The starting design is a nanobody modelled against a DUF2283 domain-containing protein, with CDR2 and CDR3 resting on the target's strands and an adjoining loop.

Target: MKITIYDDKNHTLVYLYFYAREDCIRLNSGGESDKNCNLLFDDENEWIGLSIESDYKIQDLINQGNSIITRTNKTWHVLFDKNVKIVREELHGCITDLHNNNYTGIELILLKGAVPNRKYAIGLL

Starting design: QLQLVESGGGLVQAGGSMRLSCAASRNVGPFAVGWHRQAPGKQRELVAKIIRKFPYYADSVKGRFTISRDNTKNTVYLQMNSLKVEDTAVYYCAAFDWKTGEEYWGQGTQVTVSS

Computed backbone of the complex, before any changes:
């Protein structure tokens, strides 16, 4: 998985790639959908990933870094590192890009300072 | 690449209204799109931007200016009401692809507010 992060004045803009960027553009992911997710944090308040309940699939076709994606009972856990432990969850809106019942990417528009500790996400840049 | 073309500028009396348009060569829904202005002898400043459904305004224009988009026309608008002489500037449309860090700029349109 790959991530982009951009901090502007009021927001932290994040995109999680499961497909390479050129494949996302080529596939014309006009199937954007608003969904709820949970931001996941460890015991040091590090942002370690997200979870999303969905009938659609998440398959990481990039396979970069130490990330892991698992599914339990329709809930996907997208973790930026396989050695993290979830301690806290926080409800958040996201925008999902879809192709043939597979998520190609997930967009997050966070308030500035919402994820101040994000060392694991930085490892996926 | 992304091309941006501004239109709708011109001369207007103080207290008047004007709408600027920024036509994009393709869908800018995923981009941060906004308006900057540069008055004579001043630095270019952000006026308004929109990221998805989230608008932002500079304090000097809050309550007077409204940014909006029409995704069916790949167009972003700036509605400017209660115009002041201090709003006189060249207005630039800009788009930022925050996924890649690429910036795109229009050529600008002149807005002149007369007393």
């Amino acid at each position: 998985m790959k991530i982009t992060i951009y901090d502007d004045k009021n927001h932290t803009l994040v995109y999680l790639y499961f497909y390479a960027r050129e494949d996302c553009i080529r596939l014309n992911s006009g199937g954007e959908s608003d969904k709820n997710c949970n931001l996941l944090f460890d015991d040091e308040n590090e942002w370690i990933g997200l979870s999303i309940e969905s009938d659609y699939k998440i398959q990481d076709l990039i396979n970069q870094g130490n990330s892991i994606i698992t599914r339990t009972n329709k809930t996907w856990h997208v973790l930026f590192d396989k050695n993290v432990k979830i301690v806290r969850e926080e409800l958040h809106g996201c925008i999902t890009d879809l192709h043939n019942n597979n998520y190609t990417g997930i967009e997050l528009i966070l308030l500035k300072g919402a994820v101040p500790n994000r060392k694991y996400a930085i490892g996926l840049l | 690449q992304l091309q941006l073309v501004e239109s709708g500028g011109g001369l207007v009396q103080a207290g008047g209204s004007m709408r600027l348009s920024c036509a994009a060569s393709r869908n800018v829904g995923p981009f941060a799109v906004g308006w900057h202005r540069q008055a004579p002898g001043k630095q270019r400043e952000l006026v308004a931007k929109i990221i998805r459904k989230f608008p932002y305004y500079a304090d000097s224009v809050k309550g007077r200016f409204t940014i909006s988009r029409d995704n069916t026309k790949n167009t972003v608008y700036l509605q400017m009401n209660s115009l002041k002489v201090e709003d006189t500037a060249v207005y630039y449309c800009a788009a930022f692809d925050w996924k890649t860090g690429e910036e795109y700029w229009g050529q600008g349109t002149q807005v002149t507010v007369s007393s």

Numbering is sequential along each chain. In the binder's CDR2, K49 pairs with target D8, and R52 with target E32 and E107. In CDR3, W98 lies across target Y6, L13, V14, Y15 and E107. Every structure and outcome here is a model's prediction, not an experimental finding. Each step edits the parent, the best design so far.

## Step 1

Is the R52→H, F96→L variant expected to keep, gain or lose binding?

Prediction: Likely to lose a great deal. In the parent, R52 pairs with target E32 and E107 and lies against I95 and I109, while binder F96 meets target Y6. The variant cannot be placed reliably. Lost charge or lost aromatic packing could be responsible.

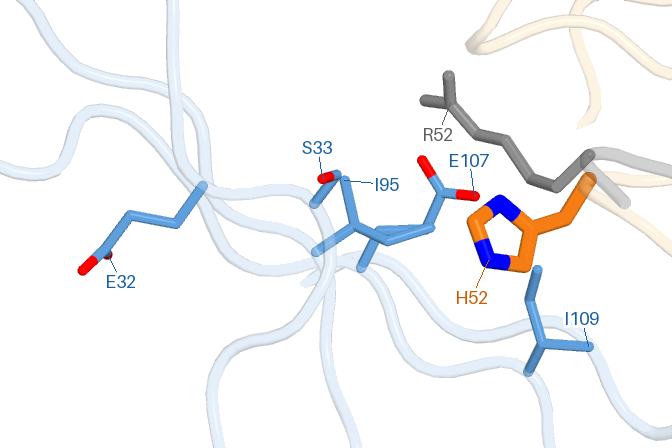
R52→H near target E32, I95, E107 and I109, with the old side chain gray, the new one orange and target residues blue. These views use one predicted model apiece and draw its polar contacts as dashes; the description keeps to bonds found in a majority of the models.

## Step 2

Is the P30→R, T100→I variant a weaker or stronger partner?

Prediction: Much stronger, it appears, and it becomes the parent. P30 only grazes target E32, whereas R30 forms salt bridges with target D97 and E107. I100 keeps threonine's packing against target R21 and adds a backbone hydrogen bond to it. Binder R52 meanwhile loses both salt bridges. Either edit could drive the gain.

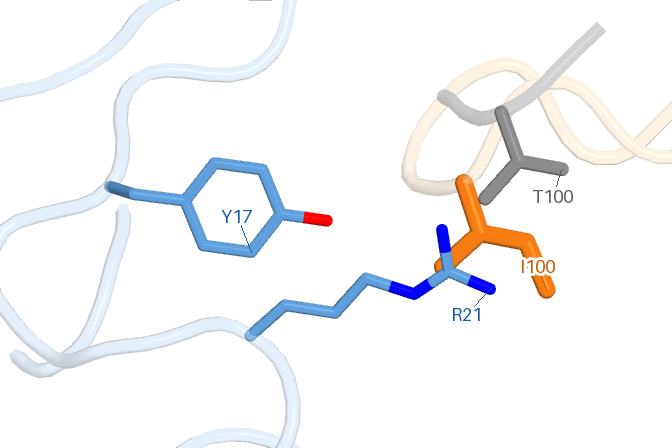
T100→I near target Y17 and R21.

## Step 3

Does F54→Y represent an improvement in binding?

Prediction: No; binding is about the same, and the parent stays. Neither ring holds a lasting contact with the target, so the added hydroxyl seems to have little to do.

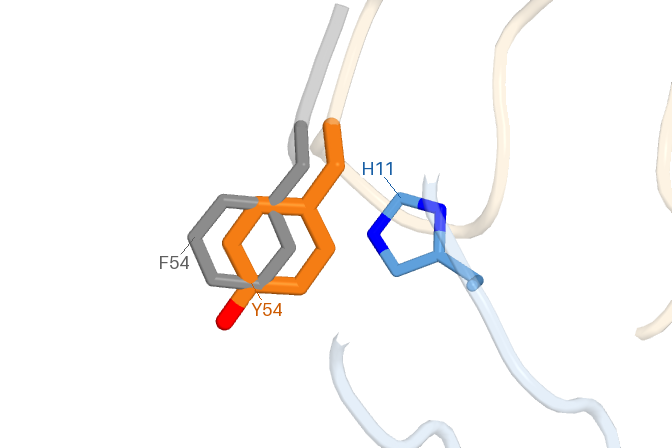
F54→Y near target H11.

## Step 4

How does R30→G change binding?

Prediction: It erodes binding. Glycine gives up the salt bridges to target D97 and E107 and may also loosen CDR1. Binder R52 regains its bridge to target E107, apparently without making up the difference.

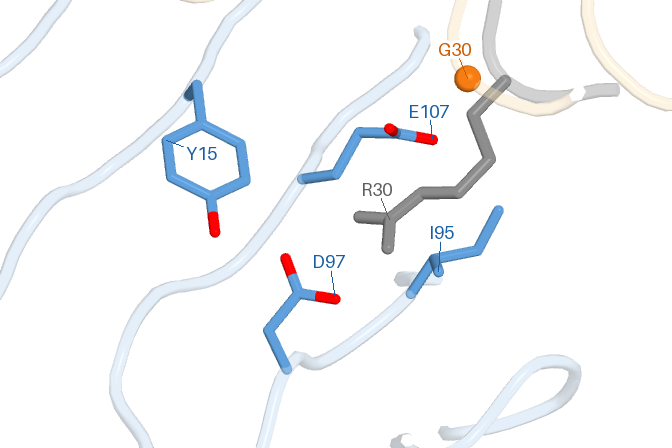
R30→G near target Y15, D97 and E107.

## Step 5

Do R52→K and Y56→F bring about stronger binding than the parent's?

Prediction: No, binding weakens sharply. In the parent, R52 lies against target I95 and I109 and hydrogen-bonds to the S33 backbone. Binder Y56 touches target N10 and hydrogen-bonds to H11. The variant has no dependable placement. Its charge is unchanged, which points to arginine's shape, tyrosine's hydroxyl or both.

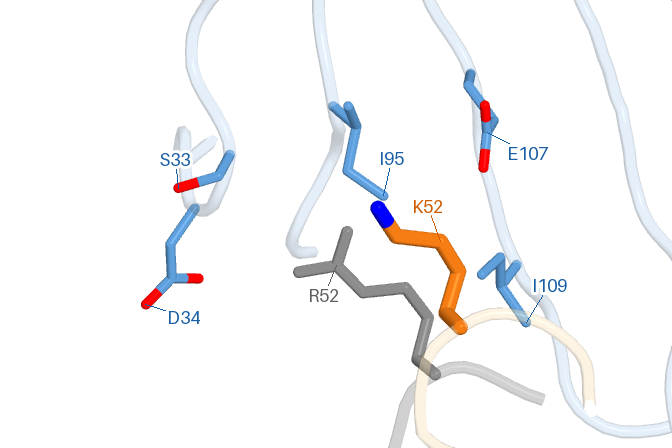
R52→K near target S33, I95 and I109.

## Step 6

Is the W98→H, K99→S variant worse at binding than the parent?

Prediction: Yes, far worse. W98 covers target Y6, L13, V14, E107 and I109 and hydrogen-bonds to the V14 backbone, while binder K99 leans on target Y15. The smaller replacements probably leave this largely nonpolar patch underfilled, though the variant's position is too uncertain to tell.

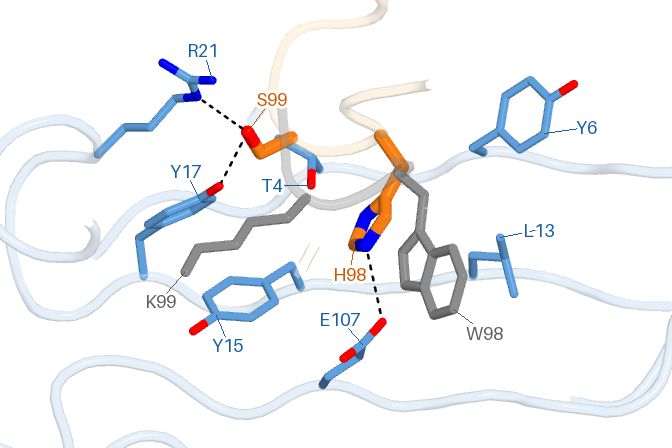
W98→H and K99→S near target Y6, L13, Y15 and E107.

## Step 7

Should the A32→I, F54→Y, Y56→D variant keep, gain or lose binding?

Prediction: Likely to gain, and all three edits carry forward. I32 reaches target Y6 and L13, which alanine does not, and Y54 settles against target H11 and I109. D56 trades tyrosine's contacts with target N10 and H11 for a salt bridge with K9. F54→Y alone is neutral in step 3, suggesting that the gain needs at least one of the other edits.

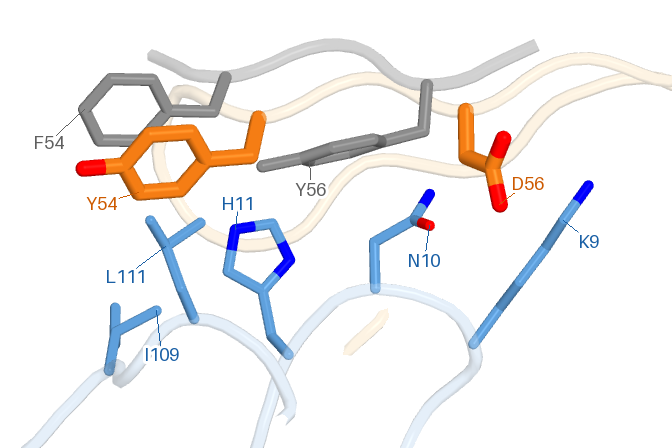
Y56→D and F54→Y near target K9, N10, H11 and I109.

## Step 8

Is the R30→G, D97→S, W98→Y variant a weaker or stronger partner?

Prediction: Weaker, it appears. G30 loses the bridges to target D97 and E107, and replacing the binder's own D97 removes a bridge to target R21. Y98 hydrogen-bonds to target E107 but lacks tryptophan's contacts with V14 and Y15. Any of these losses may contribute.

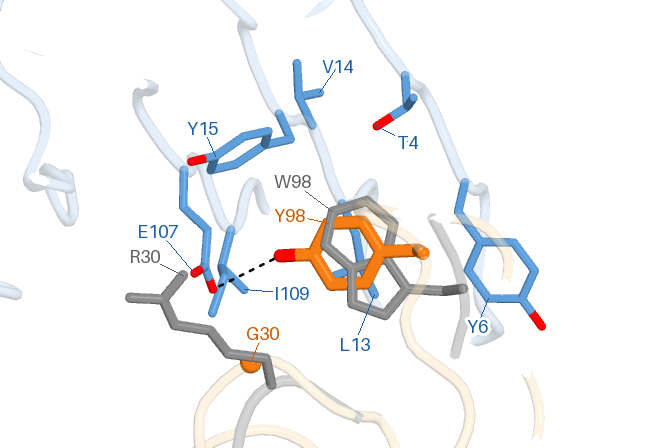
W98→Y and R30→G near target Y6, V14, Y15 and E107.

## Step 9

Do F96→E, W98→M and I100→D together improve binding?

Prediction: No, a large regression. In the parent, F96 and W98 both press on target Y6, and I100 rests on target R21. No trustworthy arrangement emerges for the variant. Removing two aromatic rings while adding two acids plausibly undermines CDR3's nonpolar packing.

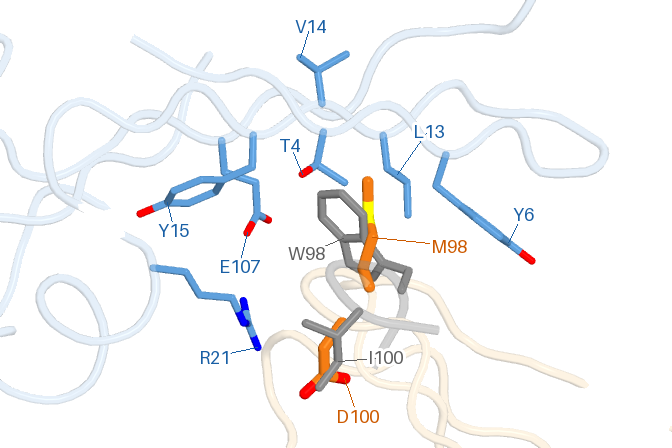
W98→M and I100→D, laid onto the parent's pose, near target Y6, L13, Y15 and R21.

## Step 10

How does R30→S change binding?

Prediction: It boosts binding, and the variant becomes the parent. The contacts do not explain why: S30 merely brushes target E107, the bridges to D97 and E107 disappear, and binder I51 leaves target D8. Those bridges seem dispensable in this parent, so glycine's earlier showing may reflect backbone flexibility or its different neighbors.

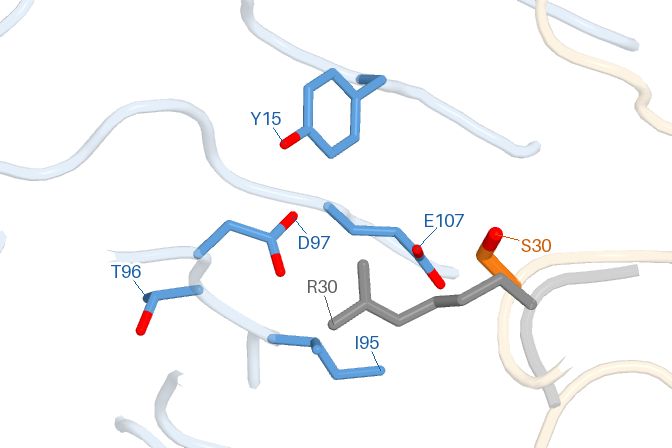
R30→S near target Y15, D97 and E107.

## Step 11

Do R52→Y and I100→V give stronger binding than the parent's?

Prediction: No, binding weakens greatly. Y52 still lies against target I95 and I109 but cannot form arginine's salt bridge with E107. V100 keeps the contact with target R21. The lost bridge is the likelier cause, although valine's smaller size may contribute.

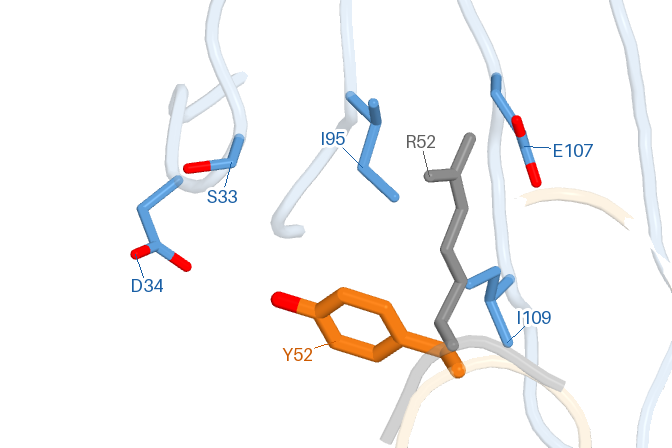
R52→Y near target I95, E107 and I109.

## Step 12

Is the R52→M, W98→Y variant worse at binding than the parent?

Prediction: Yes, much worse. M52 retains target I109 but loses I95 and the E107 bridge. Y98 again misses target V14 and Y15, and binder D97 loses its bridge to target R21. Tyrosine's new hydrogen bond to target E107 seems poor compensation.

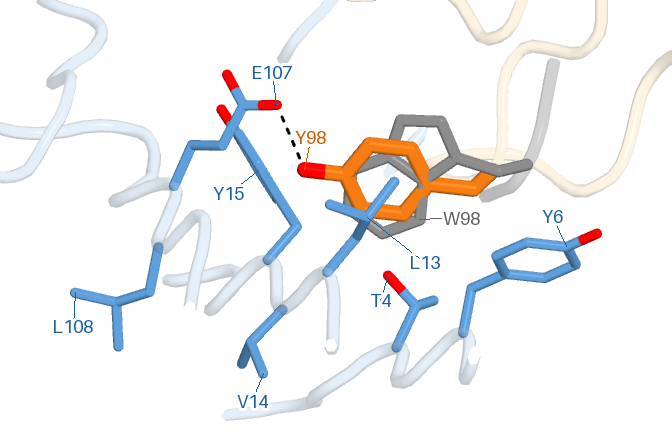
W98→Y near target Y6, L13, V14, Y15 and E107.

## Step 13

Is the S30→T, K99→Q, I100→L variant expected to keep, gain or lose binding?

Prediction: Likely to lose binding. T30 and L100 keep their predecessors' contacts. Q99 stays on target Y15, hydrogen-bonds to Y17 and removes a positive charge near R21, but forfeits the salt bridge with E107. That bridge may be worth the nearby repulsion, though the edit is not tested alone.

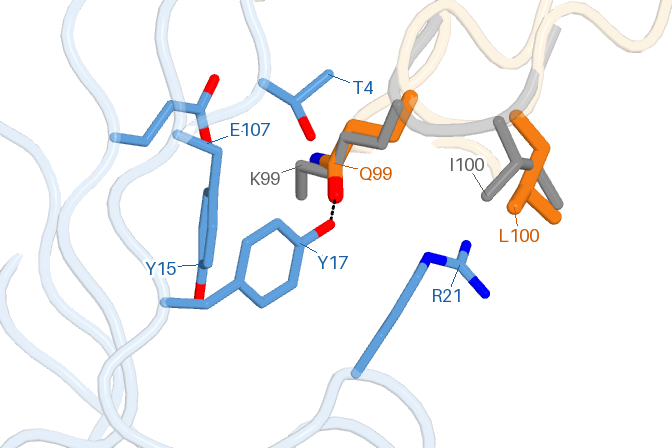
K99→Q and I100→L near target Y15, Y17, R21 and E107.

## Step 14

Is the Y54→F, W98→Y, K99→R variant a weaker or stronger partner?

Prediction: Far weaker, it appears. F54 still meets target H11 and I109. Y98 touches target T4 and hydrogen-bonds to E107, but loses V14 and Y15. R99 remains on target Y15 yet no longer pairs with E107, suggesting that geometry matters as well as charge.

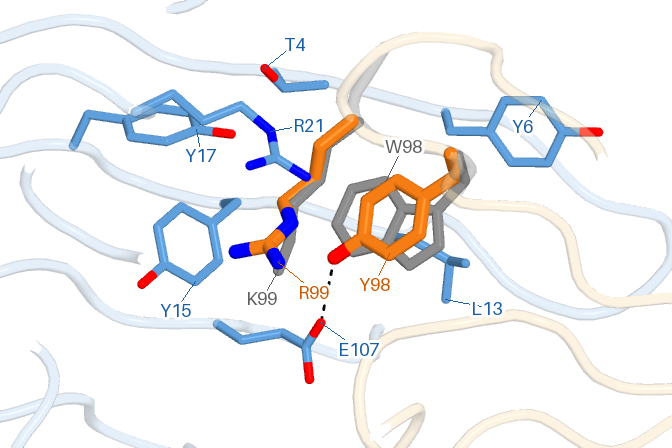
W98→Y and K99→R near target T4, Y6, Y15 and E107.

## Step 15

Does the Y54→W, F96→M, K99→F variant represent an improvement in binding?

Prediction: No, a steep regression. W54 and M96 keep the same target partners, though perhaps with a poorer fit. F99 lies against target Y15 and R21 without lysine's bridge to E107, and binder I100 loses its hold on target R21.

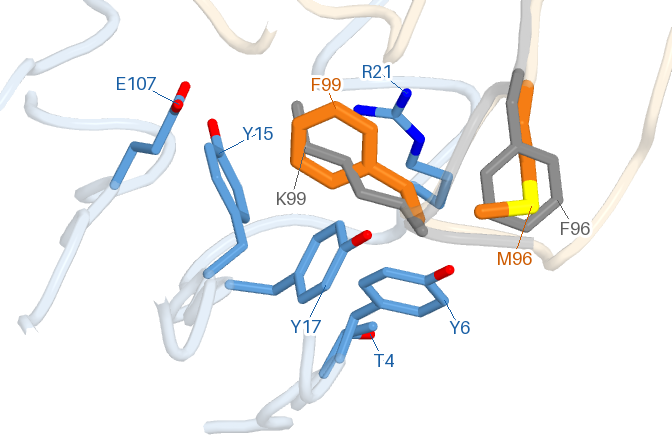
K99→F and F96→M near target Y6, Y15, R21 and E107.

## Step 16

How do I32→F, R52→N and D97→E change binding?

Prediction: They erode it severely. F32 adds target D8 to its contacts with Y6 and L13, and E97 preserves the bridge to target R21. The short, neutral N52 loses target I95 and E107, plausibly the main cost. Binder D56 gains a hydrogen bond to target N10 but also sits near the like-charged D8.

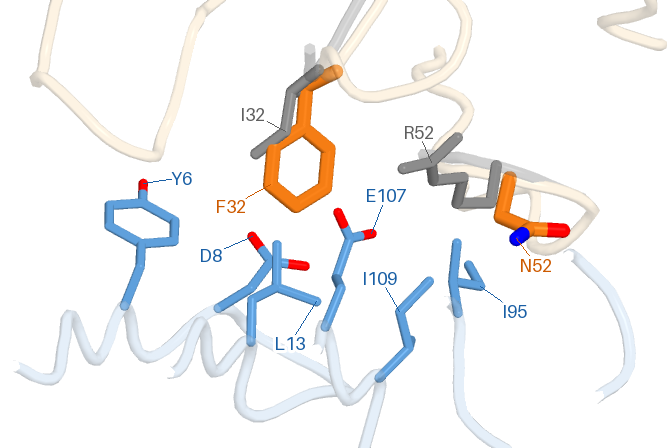
I32→F and R52→N near target Y6, D8, I95 and E107.

## What the target wants

The best design comes from step 10 and is predicted to bind far better than the start. It carries P30→S, A32→I, F54→Y, Y56→D and T100→I.

Final design: QLQLVESGGGLVQAGGSMRLSCAASRNVGSFIVGWHRQAPGKQRELVAKIIRKYPDYADSVKGRFTISRDNTKNTVYLQMNSLKVEDTAVYYCAAFDWKIGEEYWGQGTQVTVSS

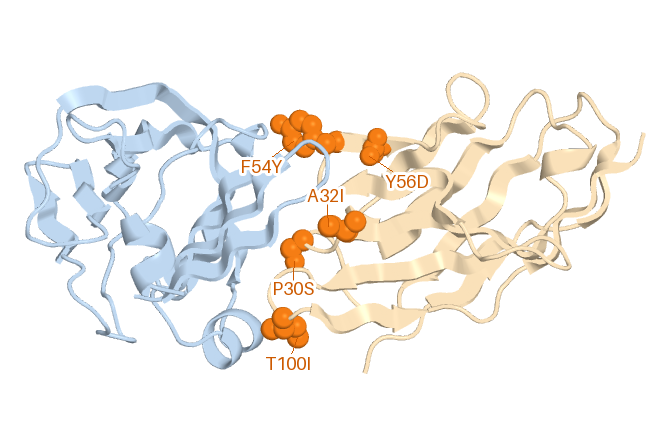
The final complex, with the target pale blue, the binder pale orange and side chains that differ from the start as orange spheres.

The predictions favor a nonpolar center on the target's strands. Tryptophan at binder position 98 spans target Y6, L13, V14 and Y15, supported by binder F96 and I32. On the flanks, an aromatic ring at 54 meets target H11 and I109, and isoleucine at 100 meets target R21.

Around that center, they favor matched charges: binder R52 and K99 with target E107, K49 with target D8, D56 with target K9, and D97 with target R21. Arginine at 52 also has the length to pack against target I95 and I109. At binder position 30, serine is preferred to arginine.

The predictions discourage glycine at 30 and replacing R52, W98 or K99, even with similar residues. Every variant altering one of those three fares worse, although each carries other edits too, so their individual shares remain uncertain.